Target, a Sel1 domain repeat-containing protein from Alkalilimnicola ehrlichii: MRAEAQEGNPDAQYALGYMYFNGQGVEPDLDEAMEWIRRAAEQGHRPALEALTQLAAIGARKPTTAEDRPQEPEDDATGS

Starting design, an 88-residue minibinder: DNLSSSESPEERRRELKKMIKEAISQIPEIVKRKKSIYRELIRAAASPSSDSEEIRRLIRQLKRIIFFIRVAIELLIILIKALEEASA

This is the structural model for those sequences.
Amino acid sequence: MRAEAQEGNPDAQYALGYMYFNGQGVEPDLDEAMEWIRRAAEQGHRPALEALTQLAAIGARKPTTAEDRPQEPEDDATGS
Amino acid sequence: DNLSSSESPEERRRELKKMIKEAISQIPEIVKRKKSIYRELIRAAASPSSDSEEIRRLIRQLKRIIFFIRVAIELLIILIKALEEASA
Repeated sequence: MRAEAQEGNPDAQYALGYMYFNGQGVEPDLDEAMEWIRRAAEQGHRPALEALTQLAAIGARKPTTAEDRPQEPEDDATGS
Repeated sequence: DNLSSSESPEERRRELKKMIKEAISQIPEIVKRKKSIYRELIRAAASPSSDSEEIRRLIRQLKRIIFFIRVAIELLIILIKALEEASA
């Protein structure tokens, strides 16, 4: 997988970046994740581009993971 | 290359502009979340009752939200470059 990613295979680049992002079989490394996903997306790889779009949207929306605690429950919802 | 061959050049440019607009609109929301997580971390660090597990969780959340800001910026750079190529 890493060798195929180094050769420029965008499916392998996206898969490797995904593994670094989630710590799947490797230590999580967001710098490595971004590097590989960016390379795939720059080649026009649709799944990589959609993943970046989804990640940005997840960052912009309310988290659906274990971070469901209220941020400002009694005061202001804008997080001031 | 799906992005470059999906539609006519004008339709491709329209799609890219839509994606750029969406990404731009997301950045302020991600920044709001970063500010909220940072504020919560400051409160936890100042509280004698907070434990190190809560602080570590908040630091992990802060790292992830900073990464999402980076994602949105890098996505914009990629999309703008693609738009320039589609406009040339």

The site is mostly helical. Binder helix 1 lies against target L49 and the stretch from A56 to R61, while helix 2 covers a largely nonpolar surface that includes target F21, L30, M34, L52 and L55 and extends to R38, A41 and E42. All structures and binding outcomes here come from computation, and none has been measured.

## Mutant 1: F67W

Problem: What does a larger aromatic ring do at binder position 67, in helix 2?

Solution: F67W strengthens predicted binding and becomes the working design. Tryptophan keeps phenylalanine's contacts with target F21 and L30, reaches L55 and hydrogen-bonds to the L30 backbone. Its broader ring and NH donor probably explain the gain.

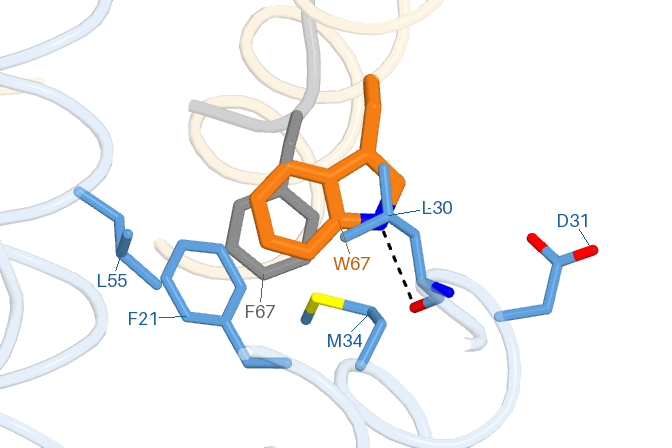
F67W near target F21, L30, M34 and L55, with the old side chain gray, the new one orange and target residues blue. Here and below, any dashes link polar atoms that lie close in one sampled model; the text goes by what most predictions agree on, which may be fewer bonds.

## Mutant 2: I30V

Problem: Does trimming a carbon from binder I30, in helix 1, matter?

Solution: I30V scores about level with the working design and is not kept. Valine rests against target G59 and A60 just as isoleucine does, so the extra carbon seems dispensable.

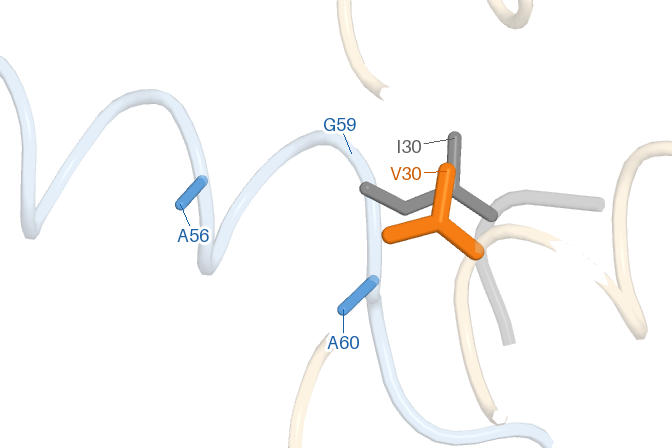
I30V beside target A56, G59 and A60.

## Mutant 3: F68R

Problem: How does arginine fare in place of binder F68, in helix 2?

Solution: F68R is strongly disfavored by the calculation and is dropped. Phenylalanine lies against target L55, I58 and G59, whereas the mutant cannot be placed reliably. Burying a charge on this nonpolar patch is probably costly.

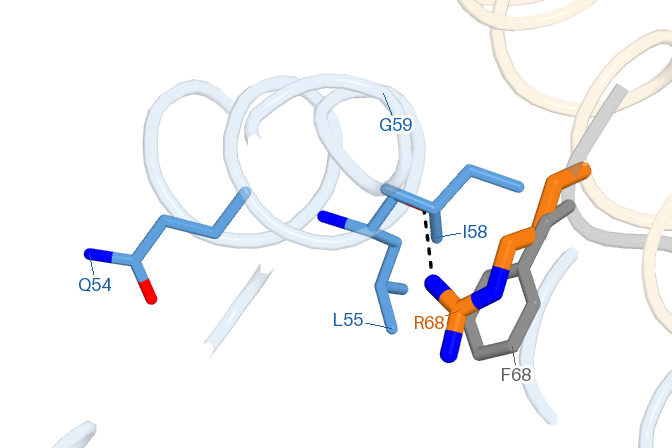
F68R with target Q54, L55, I58 and G59.

## Mutant 4: E74Q

Problem: What follows when binder E74, in helix 2, loses its charge?

Solution: Predicted affinity rises with E74Q, which joins the working design. The side chain shifts from target M34 to R38, and elsewhere binder R33 gains a salt bridge to target D68. A neutral amide may be easier to bury than a carboxylate, though the contacts do not settle the cause.

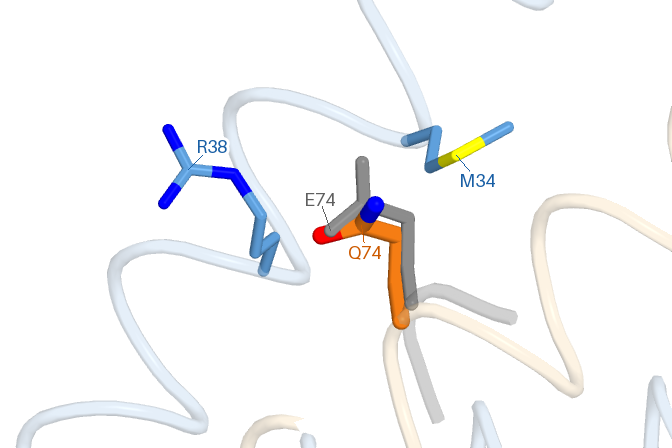
E74Q beside target M34 and R38.

## Mutant 5: Q26H

Problem: What does a ring change at binder Q26, in helix 1?

Solution: Q26H leaves predicted binding about the same and is set aside. Histidine covers target A56, A57 and A60 as glutamine does, suggesting that these small side chains accommodate either shape.

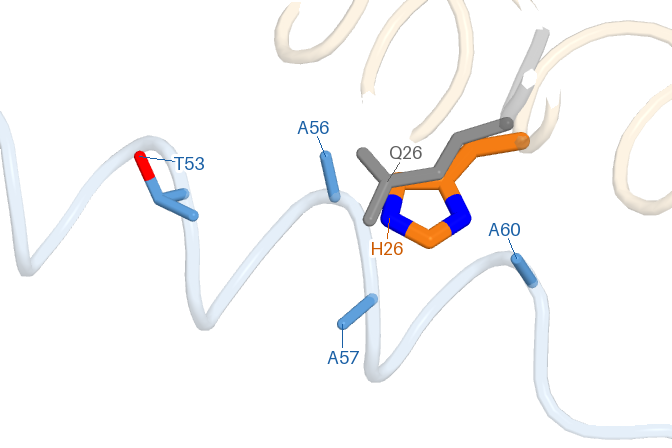
Q26H with target T53, A56, A57 and A60.

## Mutant 6: E15Q

Problem: Does the charge on binder E15, in helix 1, matter?

Solution: The calculation has no real preference for E15Q, so glutamate stays. It only grazes target R46, and glutamine makes no lasting contact, so there appears to be little to lose.

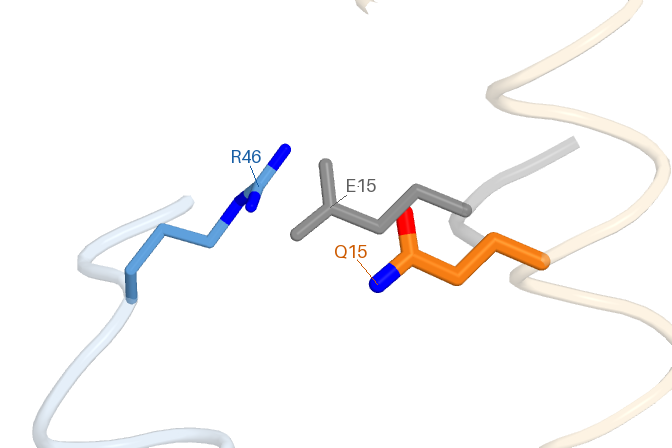
E15Q near target R46.

## Mutant 7: I78W

Problem: What happens with tryptophan at binder position 78, in helix 2?

Solution: I78W is far less likely to bind, by the model, and is discarded. Isoleucine fits against target R38, A41 and E42, while the mutant has no dependable bound arrangement. The ring is probably too bulky for a spot so close to the target helix.

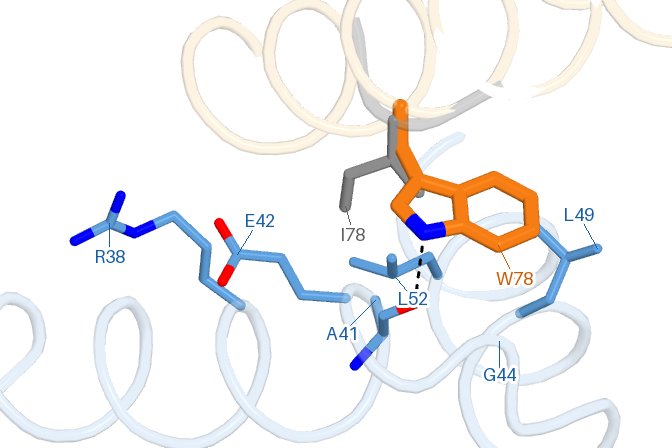
I78W among target R38, A41, E42, G44, L49 and L52.

## Mutant 8: I30S and R33Q

Problem: How do serine at position 30 and glutamine at 33 act together in binder helix 1?

Solution: I30S with R33Q weakens predicted binding, and neither is kept. Serine trades isoleucine's packing against target G59 and A60 for hydrogen bonds to their backbone. Glutamine retains arginine's bond to target G59 but loses those to the I58 and R61 backbone, along with the D68 salt bridge. That thinner network is a plausible cause, but the edits' effects cannot be separated.

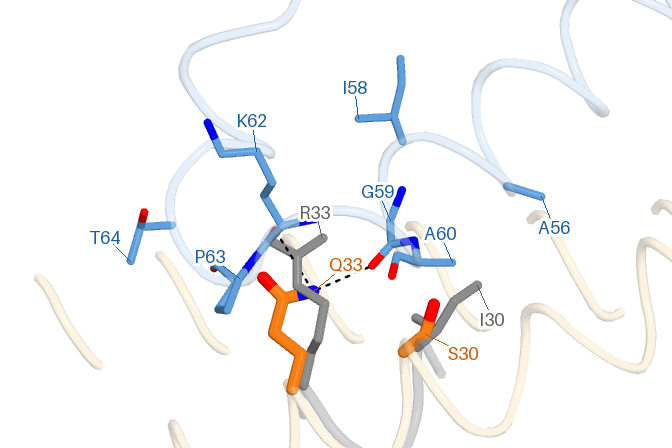
I30S and R33Q near target A56, I58, G59, A60 and P63.

## Mutant 9: R70K

Problem: Are arginine and lysine interchangeable at binder position 70, in helix 2?

Solution: Predicted affinity hardly moves with R70K, and arginine stays. Lysine still touches target M34 but loses the salt bridge to D31, which suggests that this bridge adds little.

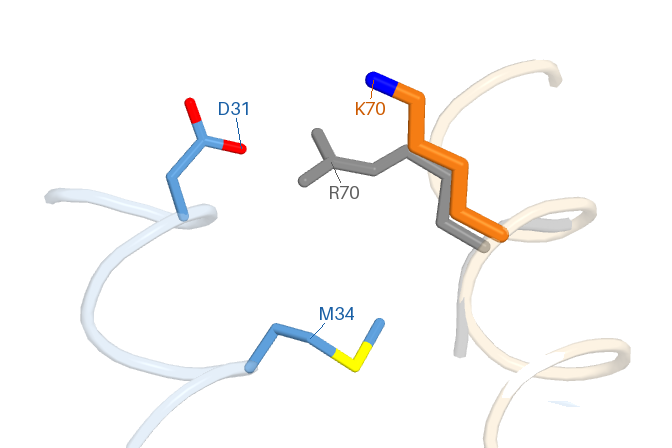
R70K beside target D31 and M34.

## Mutant 10: L79F

Problem: What does an aromatic side chain do at binder L79, in helix 2?

Solution: L79F scores below the working design and is dropped. Both side chains merely brush target L49, while in the mutant binder I78 loses contact with target R38 and binder V71 gains target A56. The ring may disturb nearby packing without adding much of its own.

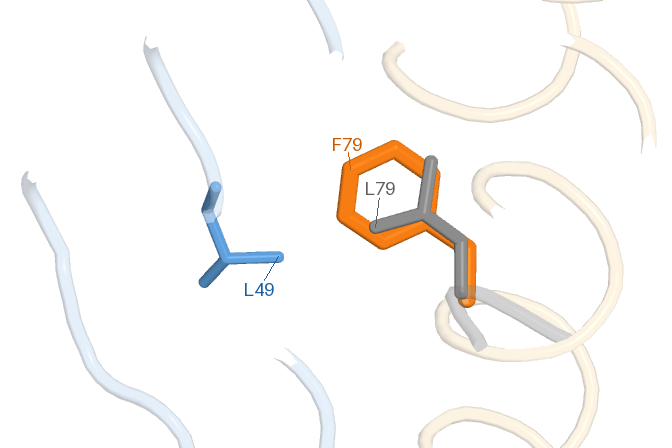
L79F near target L49.

## Mutant 11: L75P

Problem: How does the design respond to proline at binder position 75?

Solution: Predicted affinity falls sharply with L75P, so leucine stays. It sits in helix 2 against target L52 and T53, and the model finds no convincing placement for the mutant. Proline lacks the backbone NH that a helix uses, so it probably distorts the helix as well as removing that packing.

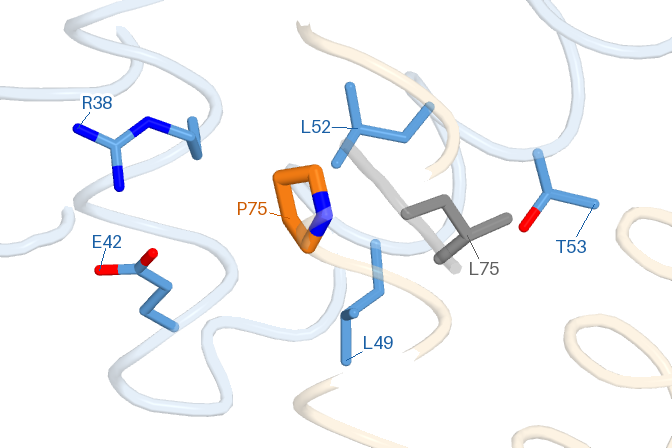
L75P with target R38, E42, L49, L52 and T53.

## Mutant 12: Q74N

Problem: Does the length of the amide side chain at binder position 74 matter?

Solution: Q74N is about as likely to bind, by the model, and is not adopted. Asparagine meets target R38 as glutamine does, consistent with neutrality mattering more than length.

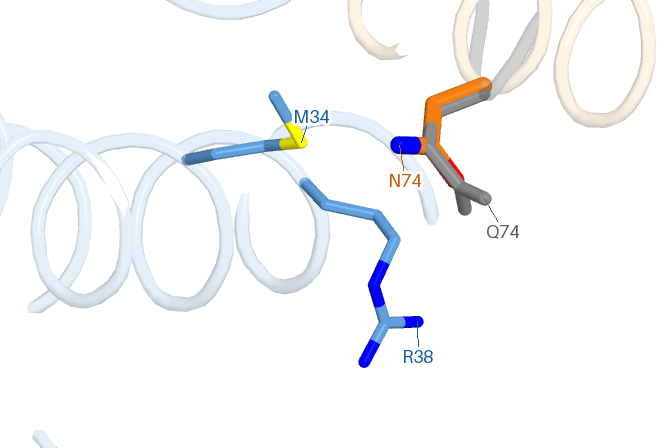
Q74N beside target M34 and R38.

## Mutant 13: R33E

Problem: What comes of reversing the charge at binder R33?

Solution: Predicted binding is weaker with R33E, and arginine remains. Arginine hydrogen-bonds to the backbone of target I58, G59 and R61 and pairs with D68, whereas glutamate holds no lasting contact. The likely reason is that a carboxylate cannot donate hydrogen bonds to backbone carbonyls.

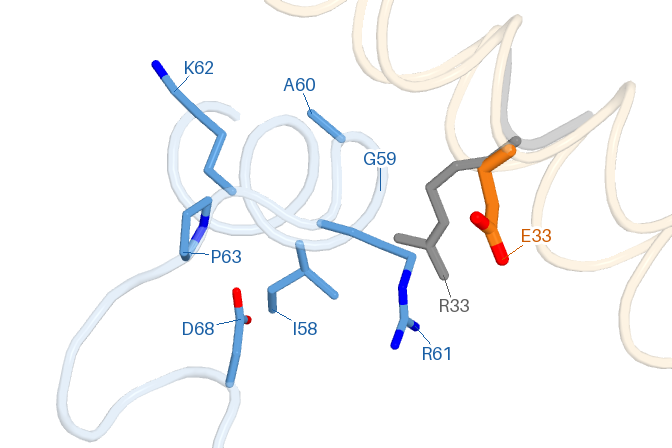
R33E with target I58 through P63 and D68.

## Mutant 14: F68L and A82L

Problem: What happens with leucine at both positions 68 and 82 of binder helix 2?

Solution: F68L with A82L is favored by the calculation, and both enter the working design. Binder L68 keeps target L55 and G59 but gives up I58. Binder L82 reaches target G44 and L49, where alanine has no lasting contact. This added nonpolar packing may drive the gain, but neither edit is tested alone.

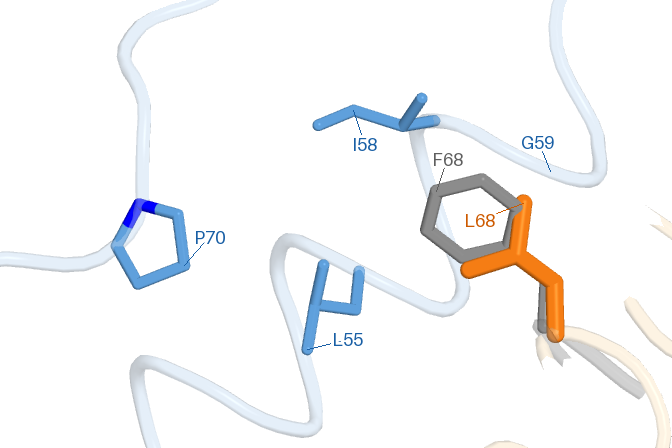
F68L near target L55, I58, G59 and P70.

## Mutant 15: N2Q

Problem: What does a longer amide do at binder N2, in the N-terminal loop?

Solution: N2Q makes no appreciable difference to predicted affinity and is left out. Neither side chain stays in touch with the target.

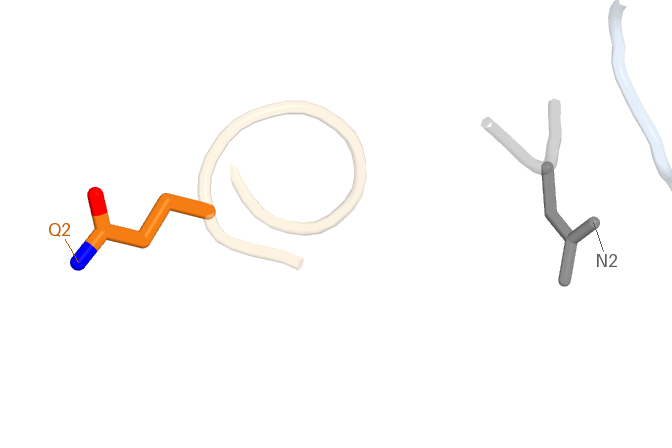
N2Q, with the old binder laid onto the new pose and no target residue close enough to draw.

## Mutant 16: Q26H

Problem: How does histidine at binder position 26 fare now that the working design carries L68 and L82?

Solution: Q26H again scores about even, and glutamine stays. Both residues lie against target A56, A57 and A60, as before.

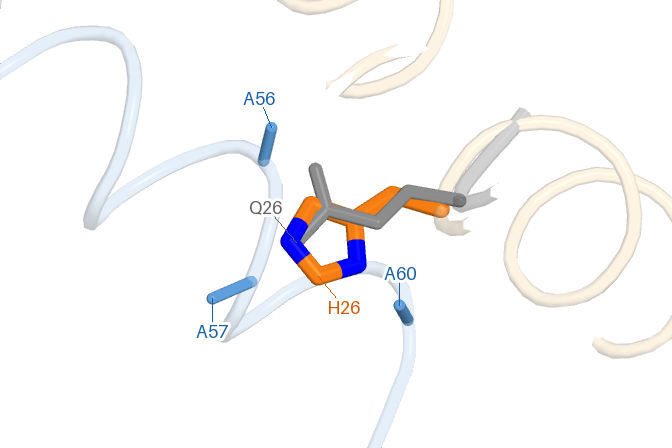
Q26H beside target A56, A57 and A60.

## Mutant 17: N2P

Problem: What does proline do at binder position 2?

Solution: N2P is neither favored nor disfavored by the calculation and is not kept. Neither residue engages the target, and a terminal loop presumably accepts proline more readily than an interface helix does.

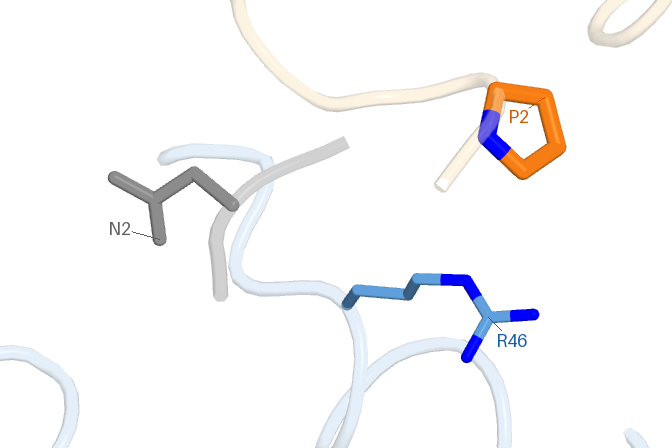
N2P, with the old binder laid onto the new pose and target R46 drawn.

## Mutant 18: L82Y

Problem: How does tyrosine compare with leucine at binder position 82?

Solution: Predicted binding holds about steady with L82Y, so leucine remains. Tyrosine keeps target L49 and replaces packing against G44 with hydrogen bonds to the A41 and G44 backbone. Any benefit may be offset elsewhere, as binder I30 loses target A56 and binder V71 loses target L55.

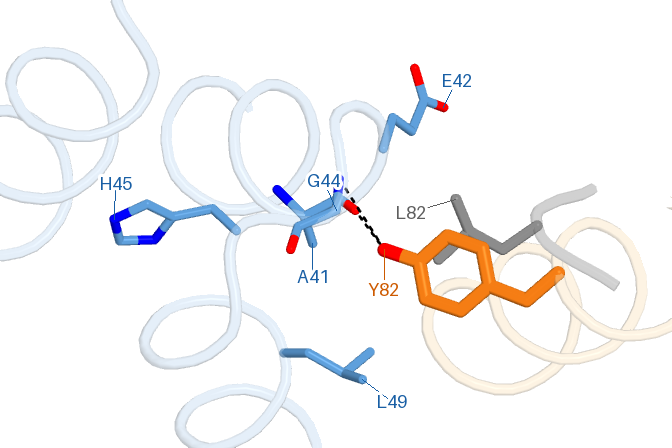
L82Y among target A41, E42, G44, H45 and L49.

## The final design

The best design overall carries F67W, F68L, E74Q and A82L, and its predicted binding is far stronger than the starting design's, with a confidently modelled interface.

Final sequence: DNLSSSESPEERRRELKKMIKEAISQIPEIVKRKKSIYRELIRAAASPSSDSEEIRRLIRQLKRIIWLIRVAIQLLIILIKLLEEASA

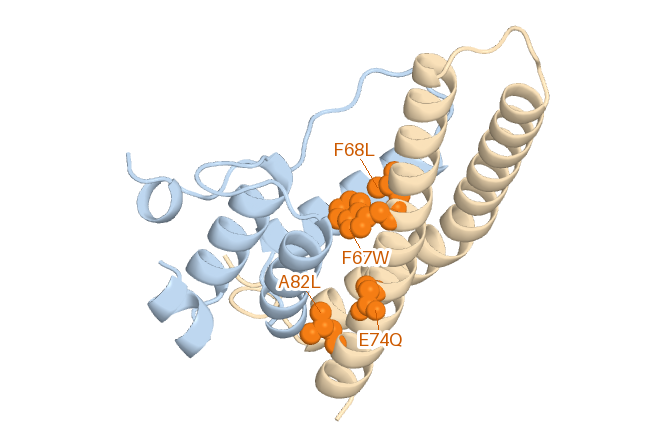
The whole final complex, with the target pale blue, the binder pale orange and side chains that differ from the start as orange spheres.

## What this target wants

The predictions favor a mostly nonpolar face on binder helix 2. Tryptophan at 67 covers target F21, L30, M34 and L55 and bonds to the L30 backbone. Binder L68, V71, L75 and I78 continue the packing, and L82 extends it to target G44 and L49, where tyrosine serves about as well. Binder position 74, near target M34 and R38, does better in the model with a neutral amide than with glutamate.

On helix 1, the predictions favor arginine at 33 for its hydrogen bonds to the backbone of target I58, G59 and R61; its salt bridge to target D68 comes and goes and seems dispensable. Binder position 30 accepts isoleucine or valine, and 26 glutamine or histidine. The edits tried at binder positions 2, 15 and 70 change little.

The calculation argues most strongly against arginine at binder position 68, proline at 75 and tryptophan at 78. It also disfavors glutamate at 33, phenylalanine at 79 and the pairing of I30S with R33Q.